Biochemist: What is the target, and where does the binder sit?

Structural biologist: It is an integrase SAM-like N-terminal domain-containing protein from Fodinibius, possibly just one domain of it. The site spans helices and adjoining loops, mixing hydrophobic side chains with arginines.

Biochemist: The target sequence is: MGKSVLLSKIRTEIRRKEMSYYTEQTYIGWITRFIYYHNLEHPNNMGEQEVVEFLNYLVTDRDVPDFIQNQAQEAIQFLYRHVIGKPLSSLKGLIKGHTSHDYQSRSSNRKQQITPS

The starting design, an 86-residue minibinder, is: SFFYKDFSEMTADELRELLQEANARFRRNNPLSPEVSRYADEFNRDLEEAKSKEEVKEAIQKFLKKLPDEPLDLFIRSVIEVMDER

This is the structural model for those sequences.
């Protein structure tokens, strides 16, 4: 049975900062999806480009609204700032999720592509 | 948890076993549509047939791309549960 050193570190930081159980589950969920989206690449080997690609995929392929995309961004920024120790710079090229009045868009016209870095 | 490894340090067998347990937990704990159940069966077969870590990674990517949002969230929670118990 494989175990994750990374998950252990994430939980330690969340608990040290006294964040809620809901926040803990939400952040770990987003961070895990981010890693799996990038073929289980370790976050130490990823950066702003990989983060923007994932956040854009949530909008272009999964059609998530802006508040969900923001939640994912917050989780990943926490990872890099407090667990990896390399805070992210600006996220150039970010496509913003829609608001409720723009929800009529059904942008499922493109499947996720593997994007090596 | 007694032993910890980064994902990059897991062997193909360790990753396969983790994902097989996560998939079993996902299927056991959630009512799945016939379509999602077929995807989960295919995933299990792909995991059993994978001979390298790259093939295991390809199997999980293929599975996650097919899942609708709700089952995808439920599966990721199962992965986290397996990782946390160790």
């Amino acid at each position: 049975m494989g175990k994750s050193v990374l998950l252990s570190k994430i939980r330690t930081e969340i608990r040290r900062k006294e964040m809620s159980y809901y926040t803990e589950q939400t952040y770990i969920g987003w961070i895990t999806r981010f890693i799996y989206y990038h073929n289980l690449e370790h976050p130490n080997n990823m950066g702003e480009q990989e983060v923007v690609e994932f956040l854009n995929y949530l909008v272009t392929d999964r059609d998530v609204p802006d508040f969900i995309q923001n939640q994912a961004q917050e989780a990943i920024q926490f990872l890099y700032r407090h667990v990896i120790g390399k805070p992210l710079s600006s996220l150039k090229g970010l496509i913003k999720g829609h608001t409720s009045h723009d929800y009529q868009s059904r942008s499922s016209n493109r499947k996720q592509q593997i994007t090596p870095s | 948890s007694f032993f910890y490894k980064d994902f990059s340090e897991m062997t193909a067998d360790e990753l396969r076993e983790l994902l097989q347990e996560a998939n079993a937990r996902f299927r056991r704990n959630n009512p799945l549509s016939p379509e999602v159940s077929r995807y989960a069966d295919e995933f299990n077969r792909d995991l059993e047939e994978a001979k390298s870590k790259e093939e295991v990674k390809e199997a999980i990517q293929k599975f996650l791309k097919k899942l609708p949002d709700e089952p995808l969230d439920l599966f990721i929670r199962s992965v986290i549960e397996v990782m946390d118990e160790r």

Structural biologist: All the structures and binding outcomes here are predictions, with no affinity measurements behind them. Each round is compared with the baseline, the best design so far.

Biochemist: What happens with p.Ser1Gly, p.Tyr4His and p.Pro68Lys in the binder?

Structural biologist: All lie in loops. Ser1 has no steady contact, Tyr4 grazes target Val5, and Pro68 grazes target Arg62. Computed binding goes down sharply, with no reliable placement of the binder, so the starting design stays. Those light contacts don't explain the loss, though altered loop flexibility might.

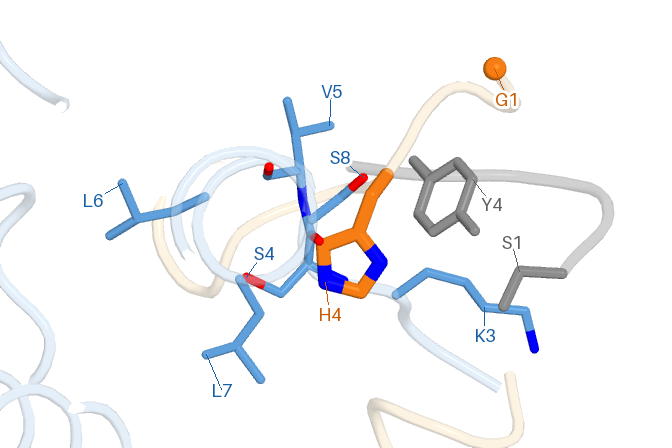
Binder p.Tyr4His and p.Ser1Gly are overlaid on the earlier pose near target Lys3 through Ser8, with old side chains gray, new ones orange and target residues blue. Each close-up shows one of several predicted models, with close polar atoms joined by dashes; the description keeps to bonds found in a majority of the models.

Biochemist: What about p.Asp84Glu?

Structural biologist: Asp84, in binder helix 4, forms a salt bridge with target Arg11. The swap is predicted to be tolerated, without gain, and is not kept. The pose shifts, and Glu84 retains the bridge while resting against target Leu7 and Arg11. Either acid apparently reaches that charge.

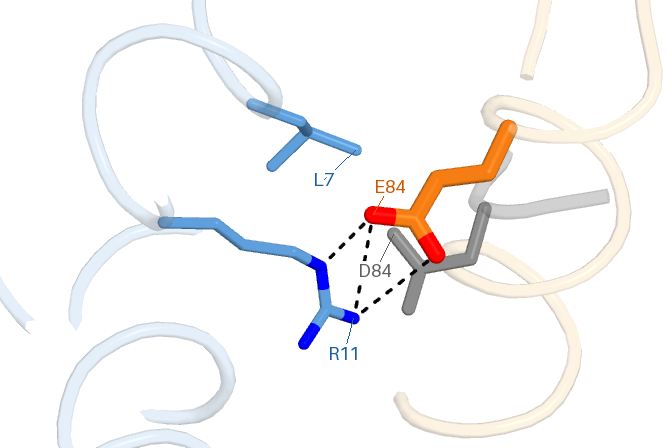
Binder p.Asp84Glu is shown with target Leu7 and Arg11.

Biochemist: And p.Leu72Glu, p.Ile80Leu and p.Arg86Trp together?

Structural biologist: In helix 4, Leu72 lies against target Arg33, and Ile80 against target Ile28 and Thr32. The terminal Arg86 touches target Met1 and Lys3. This variant is less likely to bind, by the model, and is dropped. No dependable pose emerges. The helix's hydrophobic face may be disturbed, but no single swap can be blamed.

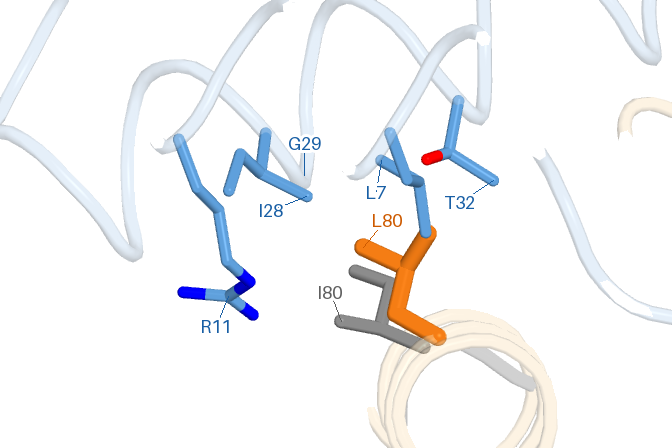
Binder p.Ile80Leu is overlaid on the earlier pose near target Ile28 and Thr32.

Biochemist: What does p.Asp73Asn do?

Structural biologist: Asp73, also in helix 4, has no steady target partner. Computed binding goes up, and this becomes the baseline. Asn73 hydrogen-bonds to target Arg33. Elsewhere, binder Phe7 gains contact with target Tyr36, while binder Arg86 loses target Met1. A neutral amide may sit better beside the binder's acidic Asp69 and Glu70 while still accepting a hydrogen bond.

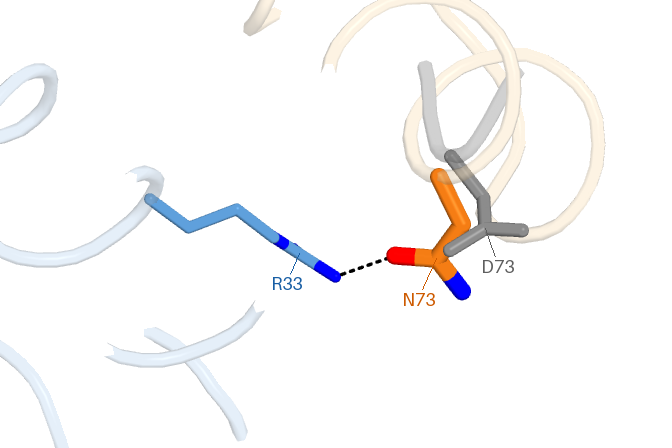
Binder p.Asp73Asn is shown with target Arg33.

Biochemist: How does p.Asp6Phe fare?

Structural biologist: Asp6, in the binder's opening loop, hydrogen-bonds to target Ser4 and His42 and to the backbone of target Val5 and Leu6. The swap is predicted to be severely damaging, so Asp6 stays. The binder finds no convincing position, probably because a phenyl ring cannot replace any of those bonds.

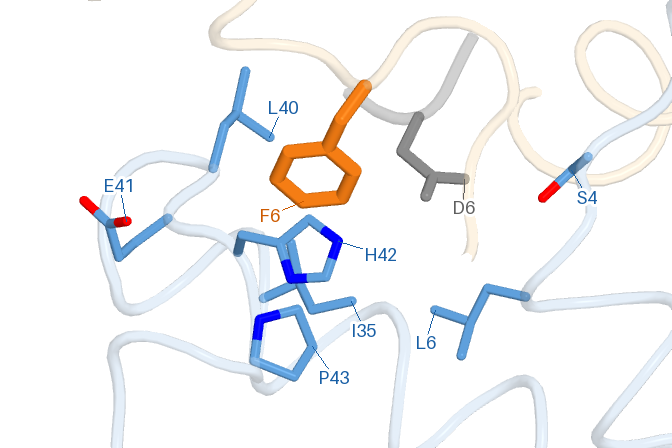
Binder p.Asp6Phe is shown near target Ser4, Leu6 and His42.

Biochemist: What of p.Tyr4Phe, p.Pro68Gln and p.Asp84Ile?

Structural biologist: Tyr4 now rests on target Val5, Pro68 brushes target Arg62, and Asp84 pairs with target Arg11. Computed binding falls steeply, and the baseline holds. The pose is uncertain. Isoleucine cannot form the salt bridge, which may contribute, although the loop swaps could matter too.

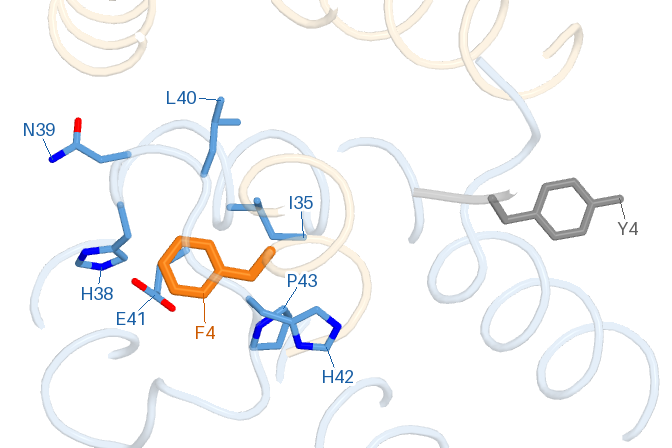
Binder p.Tyr4Phe is overlaid on the earlier pose, with target Ile35, Leu40 and His42.

Biochemist: And p.Leu72Glu alone?

Structural biologist: That replaces the leucine lying against target Arg33. By the model, the variant is far less likely to bind, so Leu72 stays. Glu72 forms salt bridges with target Arg62 and Lys111, but the pose shifts. Binder Leu19 leaves target Tyr36, and hydrogen bonds from binder Gln61 to target Tyr37 and binder Leu64 to target Arg62 disappear. The new charge pairs seem to cost a better overall fit.

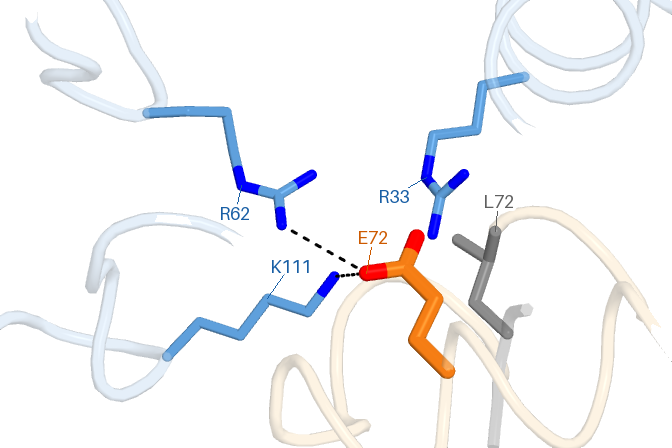
Binder p.Leu72Glu is shown with target Arg33, Arg62 and Lys111.

Biochemist: What comes of p.Leu18Gln, p.Leu64Ala and p.Asn73Glu?

Structural biologist: Leu18 in helix 1 skims target Tyr36. Leu64 in helix 3 presses on that ring, and its backbone hydrogen-bonds to target Arg62. Asn73 bonds to target Arg33. The combination is predicted to be very damaging and is discarded. Without a trustworthy pose, I can only suspect thinner packing around the tyrosine and the return of an acid at binder position 73.

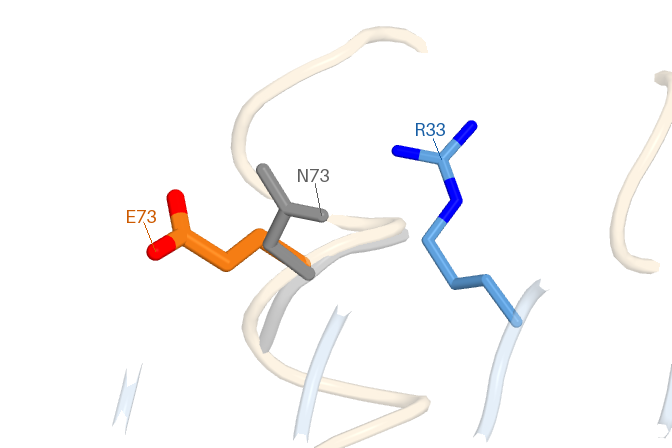
Binder p.Asn73Glu is overlaid on the earlier pose beside target Arg33.

Biochemist: How about p.Pro68Ala, p.Asn73His and p.Ile80Ser?

Structural biologist: Pro68 lightly touches target Arg62, Asn73 bonds to target Arg33, and Ile80 covers target Ile28 and Thr32. Computed binding drops a long way, and none is kept. The placement is unresolved. Small, polar serine may leave that patch uncovered, but its effect isn't isolated.

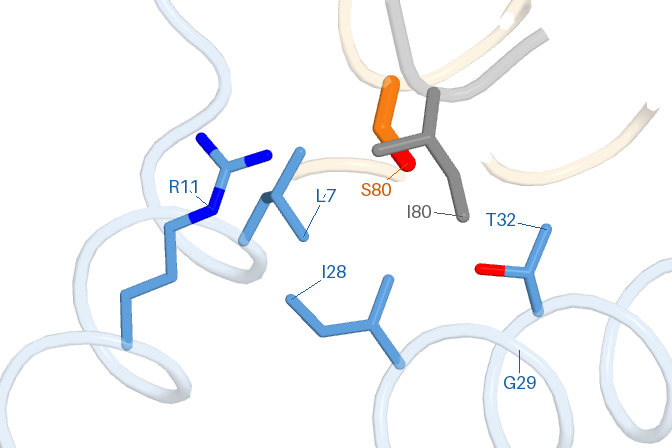
Binder p.Ile80Ser is shown with target Ile28, Gly29 and Thr32.

Biochemist: What happens with p.Val79Trp?

Structural biologist: Val79 in helix 4 sits against target Tyr36. The model makes this variant much less likely to bind, so valine remains. No clear pose results; the bulky indole probably lacks room among the binder side chains surrounding that tyrosine.

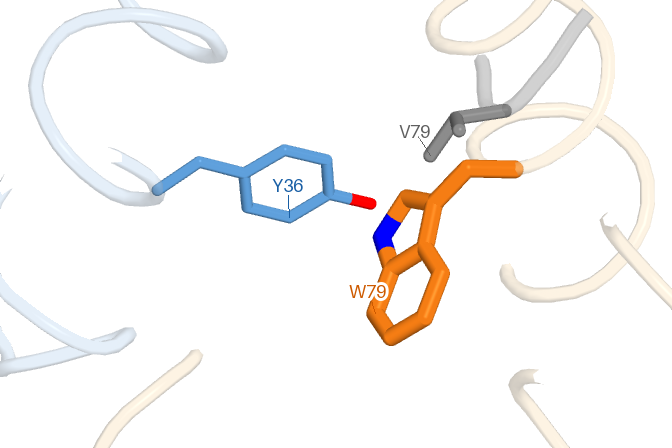
Binder p.Val79Trp is shown with target Tyr36.

Biochemist: And the round with p.Leu19Phe, p.Ile60Val and p.Lys65Gln?

Structural biologist: Leu19 in helix 1 and Ile60 in helix 3 both contact target Tyr36, while Lys65 just reaches target Arg62. The set is predicted to be highly damaging and is set aside. There is no reliable pose to inspect, but enlarging one wall of the tyrosine's pocket while trimming another could spoil its shape.

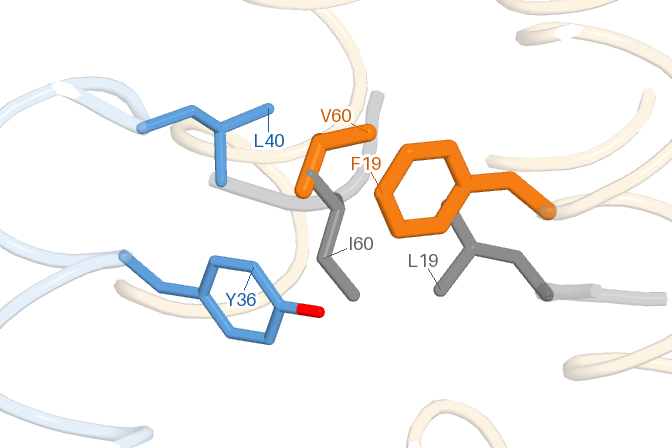
Binder p.Leu19Phe and p.Ile60Val are shown with target Tyr36 and Leu40.

Biochemist: What about p.Ser8Asn, p.Met10Trp and p.Ile80Ser?

Structural biologist: In the opening loop, Ser8 grazes target Leu40 and His42, and Met10 grazes target Met1. Ile80 meets target Ile28 and Thr32. Computed binding goes down heavily, leaving the baseline unchanged. The binder has no settled position. Both rounds containing p.Ile80Ser fare badly, which casts suspicion on it without separating it from its companions.

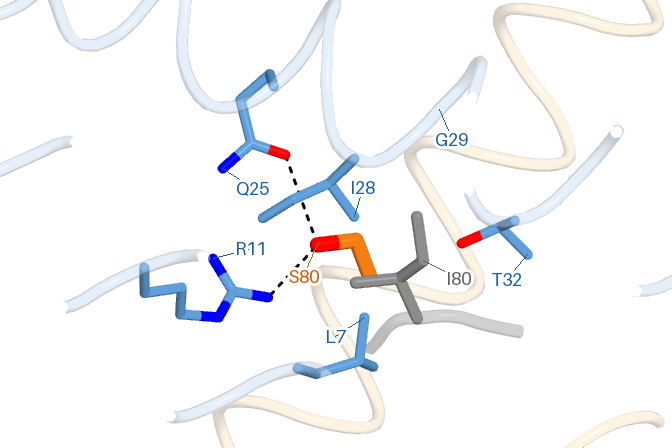
Binder p.Ile80Ser is shown near target Gln25, Ile28 and Thr32.

Biochemist: What do p.Leu64Met, p.Glu70Ala and p.Pro71Ser do?

Structural biologist: Leu64 contacts target Tyr36 and, through its backbone, target Arg62. Glu70 and Pro71, early in helix 4, have no steady partners. The trio is predicted to be advantageous and joins the baseline. Met64 keeps both contacts, Ala70 and Ser71 add none, and binder Gln61 loses its bond to the backbone of target Tyr37. The contacts don't explain the gain; methionine's flexibility or a change in how the helix begins might.

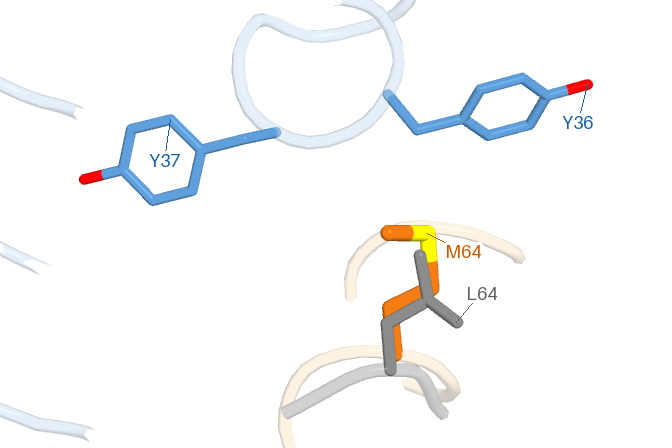
Binder p.Leu64Met is shown with target Tyr36 and Tyr37.

Biochemist: How does p.Leu15Pro turn out?

Structural biologist: Leu15 in helix 1 leans on target Leu40. Binding becomes far less likely, by the model, and leucine is retained. No credible pose appears. Proline lacks the backbone hydrogen a helix needs, so it probably distorts helix 1 besides removing a hydrophobic contact.

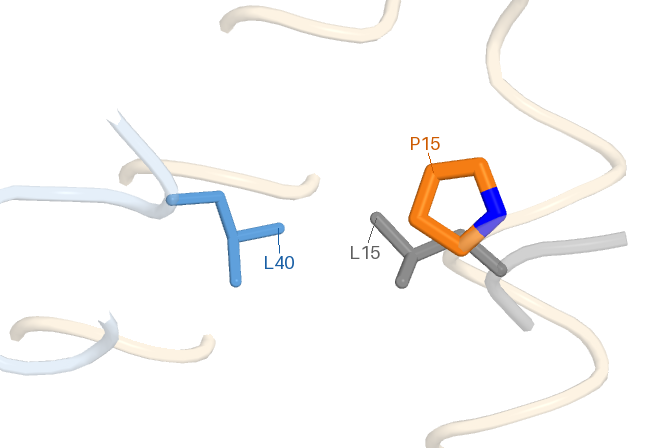
Binder p.Leu15Pro is shown with target Leu40.

Biochemist: And p.Glu9Asp?

Structural biologist: Glu9, in the opening loop, makes no lasting target contact. Computed binding is essentially unchanged, so the baseline stands. Asp9 finds no partner either, though binder Phe7 loses contact with target Tyr36. Shortening an unengaged acid seems to matter little.

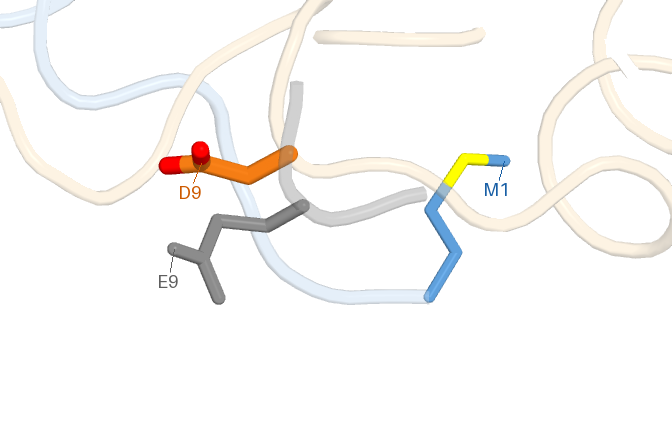
Binder p.Glu9Asp is shown with target Met1.

Biochemist: What follows from p.Asp69Lys?

Structural biologist: Asp69, at the start of helix 4, forms salt bridges with target Arg33 and Arg62. The swap is predicted to be strongly damaging and is rejected. The complex is poorly defined, plausibly because lysine puts a positive charge between two arginines.

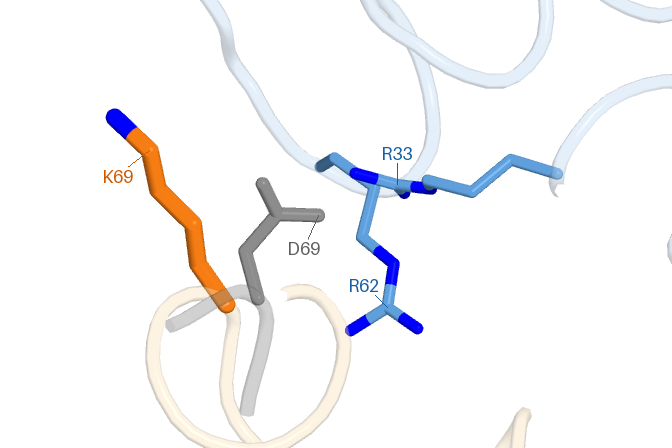
Binder p.Asp69Lys is overlaid on the earlier pose with target Arg33 and Arg62.

Biochemist: What about p.Leu19Asn?

Structural biologist: Leu19 in helix 1 rests against target Tyr36. Computed binding goes up substantially, making this the baseline. Asn19 still touches the tyrosine and now hydrogen-bonds to it, while binder Ile76 also gains contact with it. The amide likely gives the tyrosine's hydroxyl a partner in otherwise greasy surroundings, which neither leucine nor phenylalanine can offer.

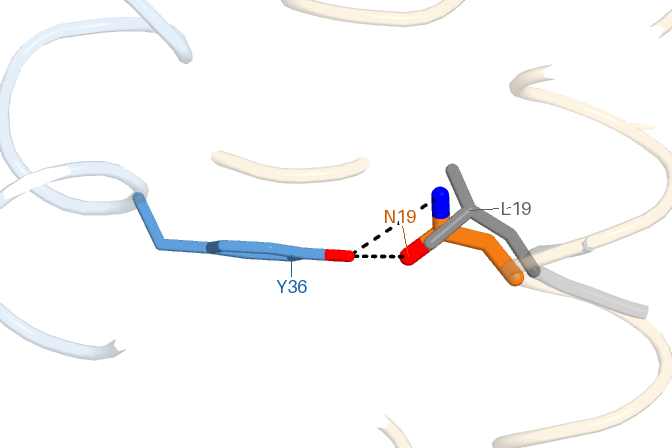
Binder p.Leu19Asn is shown with target Tyr36.

Biochemist: And p.Phe3Tyr?

Structural biologist: Phe3, in the opening loop, has no steady contact. The swap is predicted to be tolerated, with no real change, and is not adopted. Tyr3 only brushes target Met1, so the added hydroxyl appears to contribute little.

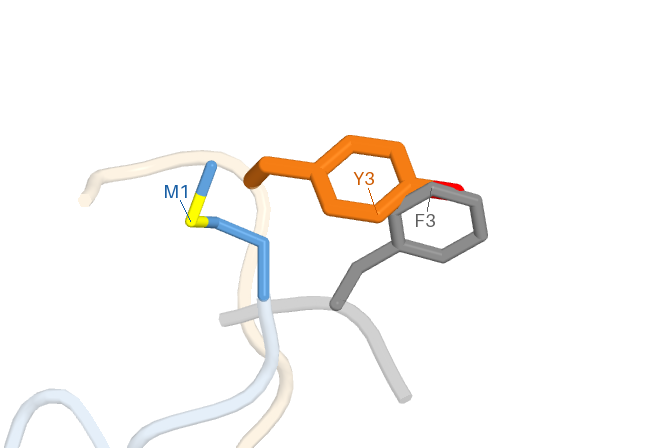
Binder p.Phe3Tyr is shown near target Met1, with the old binder overlaid on the new pose.

Biochemist: Which design comes out best overall?

Structural biologist: The one carrying p.Leu19Asn, p.Leu64Met, p.Glu70Ala, p.Pro71Ser and p.Asp73Asn. Its interface is confidently modelled, and its predicted binding is far better than the starting design's. Its sequence is: SFFYKDFSEMTADELRELNQEANARFRRNNPLSPEVSRYADEFNRDLEEAKSKEEVKEAIQKFMKKLPDASLNLFIRSVIEVMDER

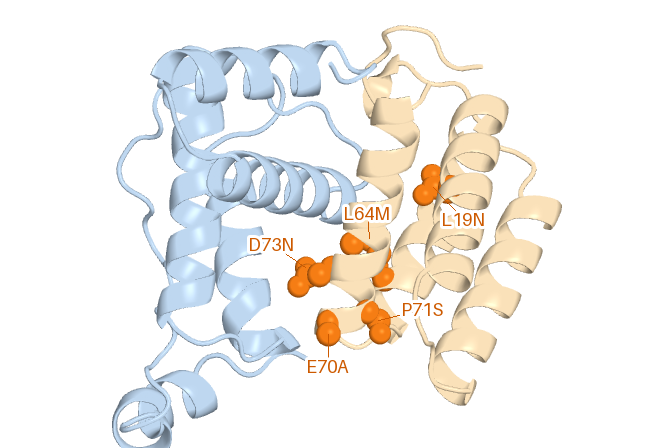
The whole final complex shows the target in pale blue and the binder in pale orange, with side chains that differ from the start as orange spheres.

Biochemist: So what does this target want from a binder?

Structural biologist: The predictions favor a snug pocket for target Tyr36, lined by hydrophobic binder residues Phe7, Ile60, Met64, Ile76 and Val79, with Asn19 supplying a hydrogen bond. Around target Arg33 and Arg62, they favor an acid at binder position 69, leucine at 72 and a neutral amide at 73. Binder Asp6 provides a polar anchor, and either acid at 84 serves target Arg11. Binder Leu15 and Ile80 cover hydrophobic patches, though the evidence for Ile80 comes only from combined swaps.

They argue against an aromatic ring at binder position 6, proline at 15, positive charge at 69, an acid at 72 and great bulk at 79. On this target, a new polar contact appears to help when it preserves the surrounding packing.